Researcher: The target is a bacterial DNA-binding protein, possibly a single domain of it, and the binder is a 76-residue minibinder.

Target sequence: MAECLKKADLILNGQAAREEVSDWACEYVAAHDPEVEDENVWEMLVYLSGFDLKDSPDSYLHTTEELREWMQGYK

Starting design: SNPKRAVAAESALVVKAALREMEYLLEVKPGRINAEILSVKDKIASLAKKMLTEGGTEETLSEFISLHDKFVGLIN

Backbone model:
Amino acid sequence: MAECLKKADLILNGQAAREEVSDWACEYVAAHDPEVEDENVWEMLVYLSGFDLKDSPDSYLHTTEELREWMQGYK
Amino acid sequence: SNPKRAVAAESALVVKAALREMEYLLEVKPGRINAEILSVKDKIASLAKKMLTEGGTEETLSEFISLHDKFVGLIN
């Protein structure tokens, strides 16, 4: 949980690119047998794994405001 | 292994691949874009967001694949 929240904060502070965090999260999501016991951690990993995605060439699927609101549900 | 996690993981991977393809096609085929294609794109984006935030299910994954197939058929 703490690592997921840290990664999300890095996006909000401009200290990490969306792609960097999504690639990190995708390592767990794409893993054959991920060692993630906490269901809340799993949900955050799935969400973050798609945070770099776009719904058009000029628009992200998710907003930074949406990320901020999403994080409040886990704090 | 947990079946719900397996479907959620598969859903996330399918969504990522499909949205990356959709972004590419919209960029390289702007002359093909019409109101029907944009309507399907909006439905795909909405469902993708739901699947990533709530976790994909067999039902939402099947619906997503159908929408993506329709998008590809319309824009090609």
């Amino acid at each position: 949980m703490a690592e997921c929240l840290k990664k999300a904060d890095l996006i909000l502070n401009g200290q990490a690119a969306r792609e960097e965090v999504s690639d990190w999260a995708c390592e767990y999501v794409a893993a054959h047998d991920p060692e993630v016991e906490d269901e809340n951690v799993w949900e955050m990993l799935v969400y973050l794994s798609g945070f770099d995605l776009k719904d058009s060439p000029d628009s992200y699927l998710h907003t930074t405001e949406e990320l901020r609101e999403w994080m409040q549900g886990y704090k | 292994s947990n079946p719900k996690r397996a479907v959620a993981a598969e859903s996330a991977l399918v969504v990522k691949a499909a949205l990356r393809e959709m972004e590419y096609l919209l960029e390289v085929k702007p002359g093909r874009i019409n109101a029907e294609i944009l309507s399907v794109k909006d439905k795909i984006a909405s469902l993708a967001k739901k699947m990533l935030t709530e976790g994909g299910t067999e039902e939402t994954l099947s619906e997503f694949i159908s929408l993506h197939d329709k998008f590809v058929g319309l824009i090609n």

What does the site look like?

Modeller: It combines a helical surface, including target W42, V46, Y47 and G50, with a loop running from target D52 to H62 that mixes charged and nonpolar side chains. The binder's first helix reaches from target W42 to that loop, and its second lies against target Y47, G50 and L61. All structures and outcomes here come from computation, and none has been confirmed by experiment.

Researcher: The starting sequence is our working design. What do K16R and R20Y do in the first round?

Modeller: Predicted binding is essentially unchanged, so neither is kept. On the first helix, R16 reproduces lysine's contacts, including the salt bridge to target D52 and the hydrogen bond to the backbone of target S49. Y20 trades a salt bridge with target D52 for a hydrogen bond and rests against target L53, apparently an even exchange.

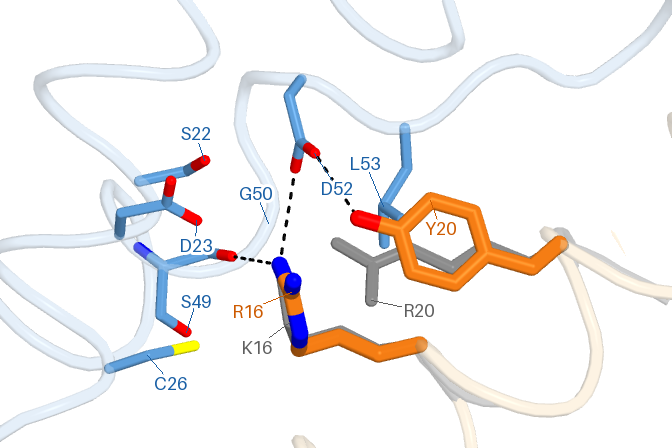
K16R and R20Y near target S49, D52 and L53, with old side chains gray, new ones orange and target residues blue. Each close-up shows one of several predicted models, with close polar atoms joined by dashes; the discussion ignores those that don't recur across predictions.

Researcher: What about L19S with L52H?

Modeller: The pair underperforms in silico. Binder L19 lies against target L53 and L61, whereas the small, polar serine only grazes the loop. On the second helix, H52 still meets target G50. Lost hydrophobic contact at position 19 is a plausible cause, though the histidine may contribute.

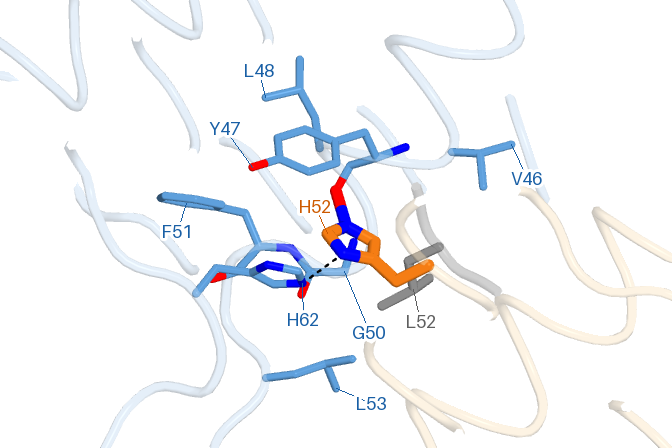
L52H beside target Y47, G50 and L53.

Researcher: And A9L with E23R?

Modeller: Predicted binding is reduced. L9 touches target V29 instead of W42, and binder L13 and K16 lose contact with target A30 and C26, as though the extra bulk shifts the helix. R23 reaches target S56 and P57, but its positive charge cannot replace glutamate's salt bridge to target K54.

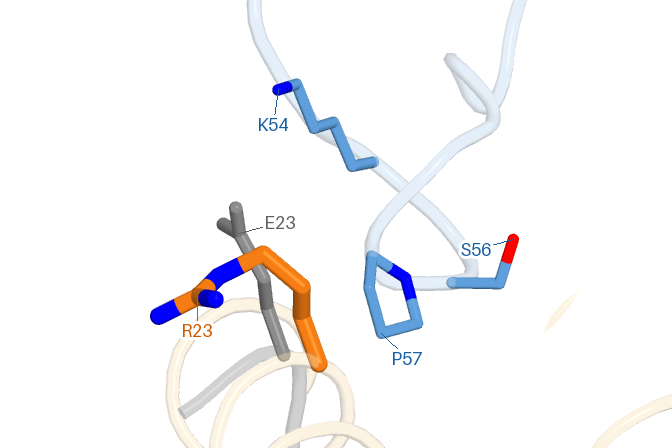
E23R beside target K54, S56 and P57.

Researcher: How do L13Q and A48F fare?

Modeller: This is expected to be a far weaker binder. In the working design, L13 rests on target A30 and A48 just brushes target L61. The variant cannot be placed reliably, so its contacts are unknown. Making one position polar or crowding the other with a ring could be responsible.

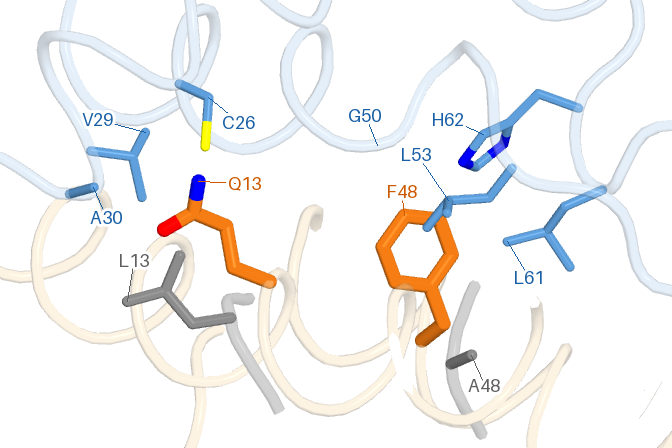
L13Q and A48F, overlaid on the earlier design's pose, near target A30 and L61.

Researcher: What happens with R5I and L52Y?

Modeller: The variant underperforms in silico. Binder R5 forms a salt bridge with target E39 and a hydrogen bond to the backbone of target V36; isoleucine retains only the contact with target W42. Y52 spreads from target G50 onto V46, Y47, L53 and H62. Losing arginine's polar bonds may outweigh that wider coverage, even though binder K4 picks up target E39.

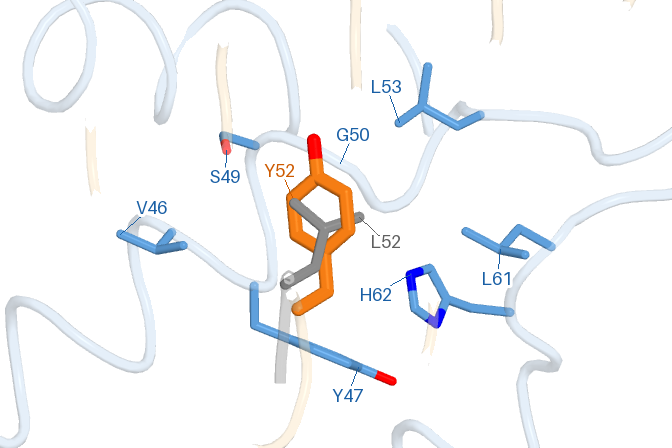
L52Y among target V46, Y47, G50, L53 and H62.

Researcher: What about A9V and A12S?

Modeller: They reduce predicted binding. V9 keeps target W42 and adds V29, while position 12 stays at the margin of the interface. As with leucine at position 9, binder L13 and K16 come away from target A30 and C26, which suggests little room for more than alanine.

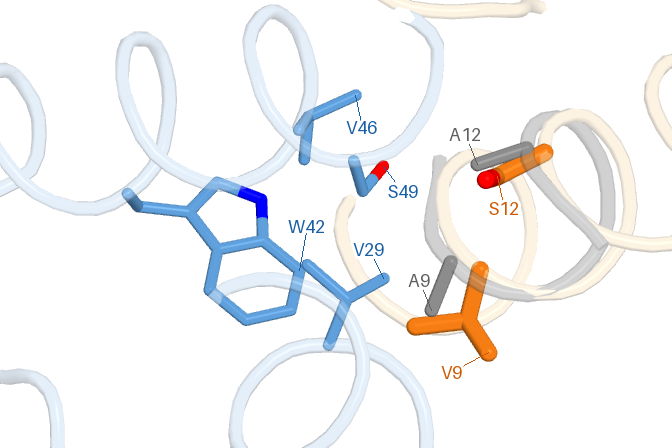
A9V and A12S near target V29, W42, V46 and S49.

Researcher: How does E23F with T53L compare?

Modeller: It is expected to be a weaker binder. F23 lies along target K54 through P57 but gives up the salt bridge, and binder M22, L26 and E27 lose their loop contacts. L53 touches target Y47, as threonine does. The ring may gain its contacts at its neighbours' expense.

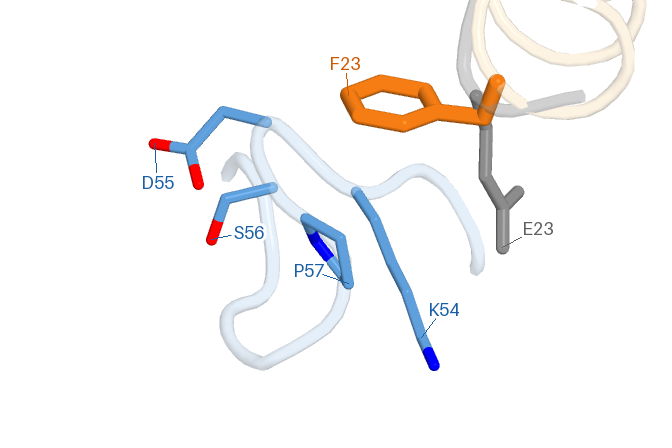
E23F beside target K54, D55, S56 and P57.

Researcher: And E23R paired with K41F?

Modeller: This round also underperforms in silico. On the second helix, F41 settles against target D55, which lysine hardly reaches. R23 again exchanges the salt bridge for contact with target S56 and P57, and binder M22, L26 and E27 disengage from the loop, a possible source of the decline.

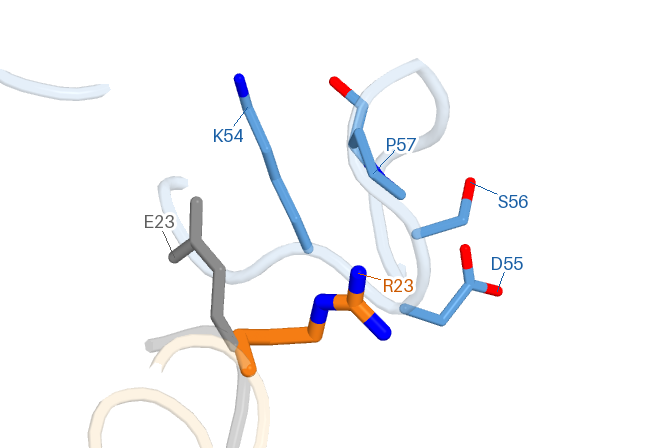
E23R along the target loop from K54 to P57.

Researcher: What do L19K and M22Y do?

Modeller: Predicted binding is sharply reduced, and no dependable arrangement of the complex emerges. The original L19 contacts target L53 and L61, and M22 contacts target D55. A charge between two leucines is probably costly, consistent with the earlier serine result, but the tyrosine's effect cannot be separated out.

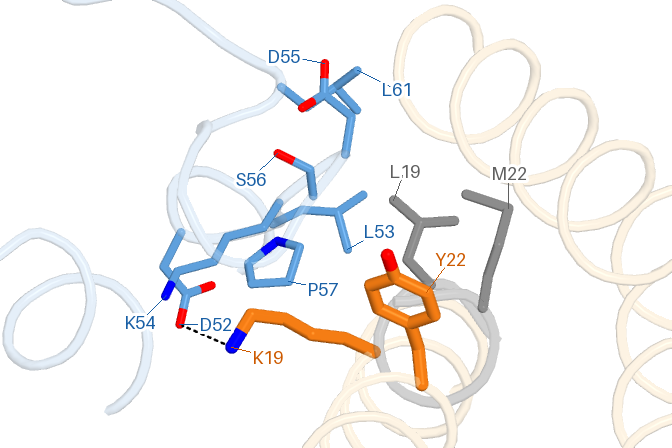
L19K and M22Y with target L53, D55 and L61.

Researcher: What about L13F with E23W?

Modeller: A weaker binder is expected. F13 loses leucine's hold on target A30, and W23 only skims target K54, without a salt bridge. Binder M22, L26 and E27 again lose their loop contacts. Both large rings seem to fit poorly, leaving less contact than the smaller originals.

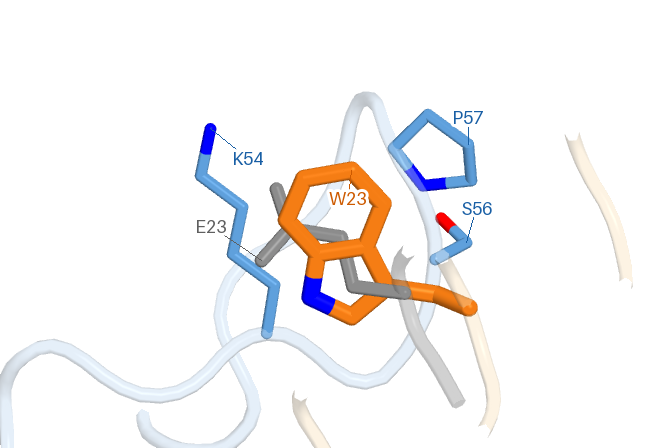
E23W near target K54, S56 and P57.

Researcher: And M22R with T53M?

Modeller: Predicted binding stays about level, so the starting sequence remains the working design. R22 replaces simple contact with target D55 by a salt bridge and a backbone hydrogen bond. M53 extends beyond target Y47 to E66 and W70, while binder K49 loses its hydrogen bond to target L61. The contacts do not clearly explain why these additions bring no net gain.

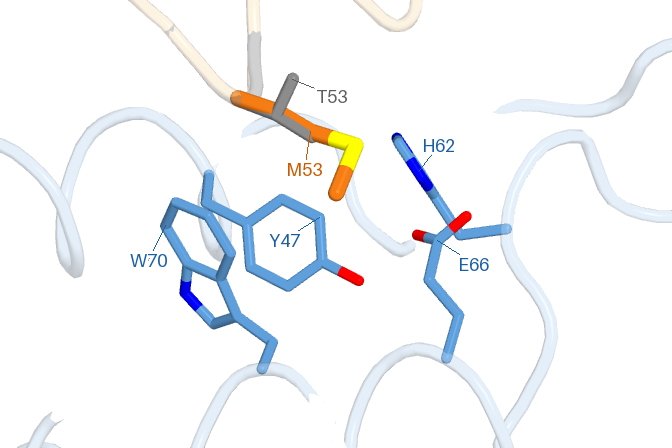
T53M near target Y47, E66 and W70.

Researcher: How do K49V and L52R fare?

Modeller: They underperform in silico. R52 adds hydrogen bonds to target H62 and the backbones of target Y47 and G50. V49 still touches target L61, but loses lysine's backbone hydrogen bond there and its salt bridge to target E66. Those losses, or the cost of partly burying arginine, may outweigh the new bonds.

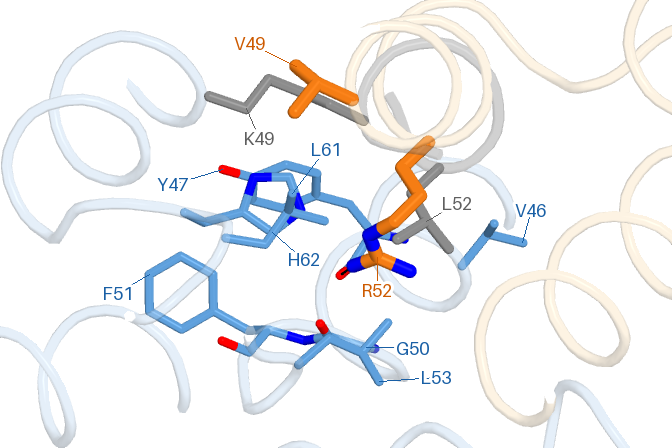
K49V and L52R near target Y47, G50, L61 and H62.

Researcher: What happens with A8E and L52Y?

Modeller: Predicted binding improves, and both changes enter the working design. E8 forms a hydrogen bond with target W42, which alanine scarcely touches; a carboxylate is a suitable partner for the indole NH. Y52 covers target V46 and L53 as well as G50, whose lack of a side chain leaves room for a ring. Either change could drive the gain, though it makes R5I the likelier culprit in the earlier tyrosine round.

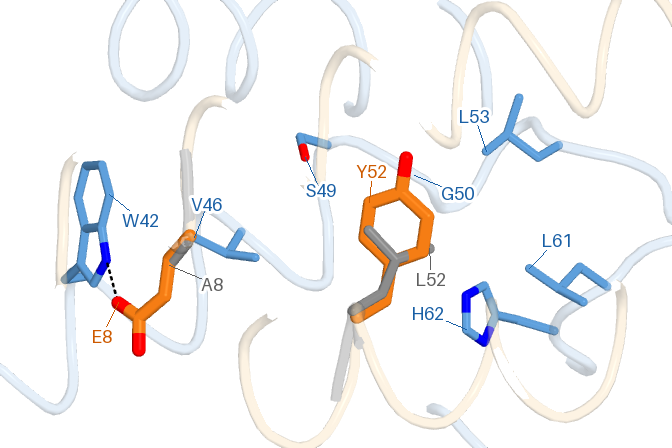
A8E and L52Y with target W42, V46, G50 and L53.

Researcher: What about S1G and E8D?

Modeller: The variant is expected to be a weaker binder than the new working design. Position 1 has no stable target contact either way. D8 loses the hydrogen bond to target W42, and binder R5 loses its bond to target V36. Aspartate keeps the charge but is one carbon shorter, so reach probably matters.

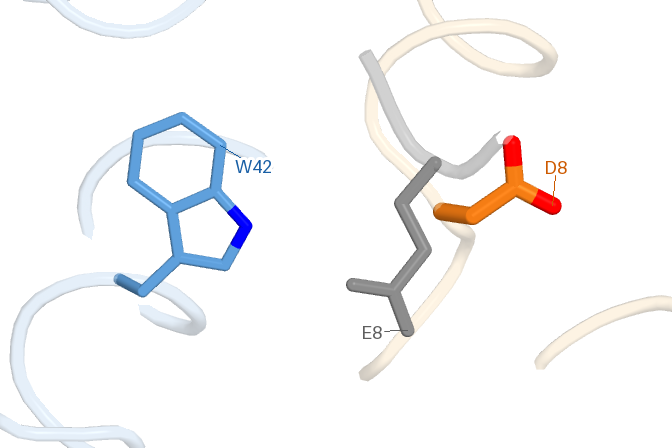
E8D beside target W42.

Researcher: And P3E with K16R?

Modeller: This pair outperforms the working design in silico and is carried forward. Neither residue at position 3 steadily contacts the target. R16 retains the links to target S49, D52 and L53 but loses C26, while binder L26 gains target S56 and Y52 gains target L61. These small shifts offer no clear explanation. Glutamate might suit the start of the helix, but that is conjecture.

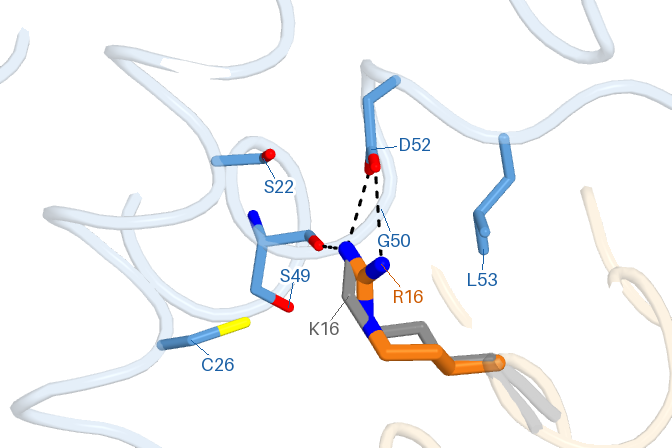
K16R near target C26, S49, D52 and L53.

Researcher: How does E23R with Y52F compare?

Modeller: Predicted binding is roughly unchanged, and neither is adopted. F52 touches the same target residues as tyrosine, suggesting that the ring matters more than the hydroxyl. R23 loses the salt bridge but lies against target K54 and P57, so that bridge appears dispensable in this combination.

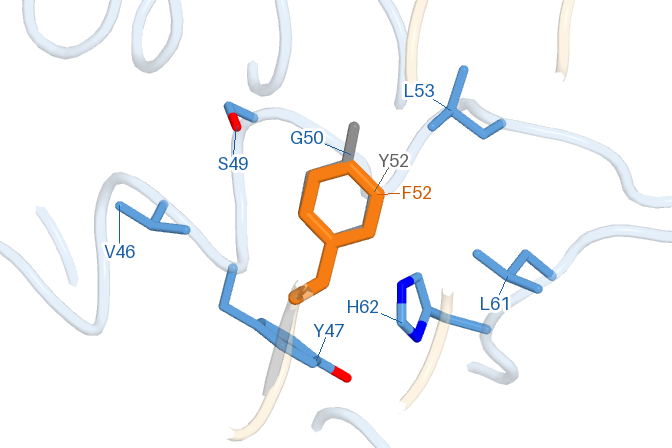
Y52F among target V46, G50, L53 and L61.

Researcher: What do R16M and T53M do?

Modeller: The result is expected to be a stronger binder and becomes the working design. M16 gives up the salt bridge to target D52 and the hydrogen bond to target S49, instead nestling against target C26, S49 and L53. M53 again adds target E66 and W70 to Y47, and binder Y52 also gains target Y47. Flexible, nonpolar side chains seem to suit both spots. T53M brings no net gain alongside M22R, but the designs differ, so position 16 cannot take sole credit.

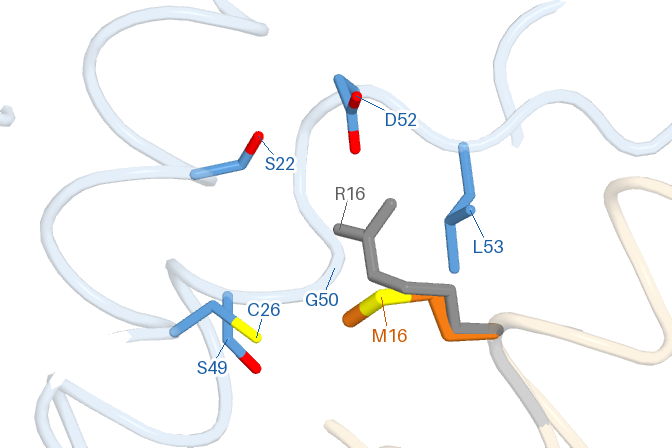
R16M near target C26, S49, D52 and L53.

Researcher: Which design comes out best overall?

Modeller: That one, which carries P3E, A8E, K16M, L52Y and T53M. Its predicted binding is greatly improved over the start, and its interface is modelled with confidence.

Final design: SNEKRAVEAESALVVMAALREMEYLLEVKPGRINAEILSVKDKIASLAKKMYMEGGTEETLSEFISLHDKFVGLIN

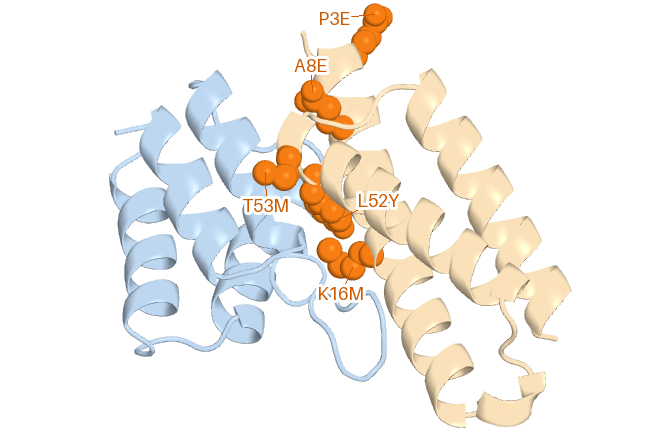
The final complex, with the target pale blue, the binder pale orange and side chains that differ from the start as orange spheres.

Researcher: So what does this target want from a binder?

Modeller: The predictions favor a largely nonpolar centre: leucines at binder positions 13 and 19, methionine at 16 against target C26 and L53, an aromatic ring at 52 over target G50, and methionine at 53 reaching target W70. Around it, they favor long polar side chains, with binder R5 meeting target E39, E8 meeting target W42, and K49 meeting target E66.

Because the changes come in pairs, each preference is an inference. The predictions argue against enlarging binder A9, shortening E8, making position 19 polar, or replacing R5 and K49 with nonpolar residues. They also disfavor large rings at position 23, where glutamate pairs with target K54 and leaves its neighbours in contact with the loop.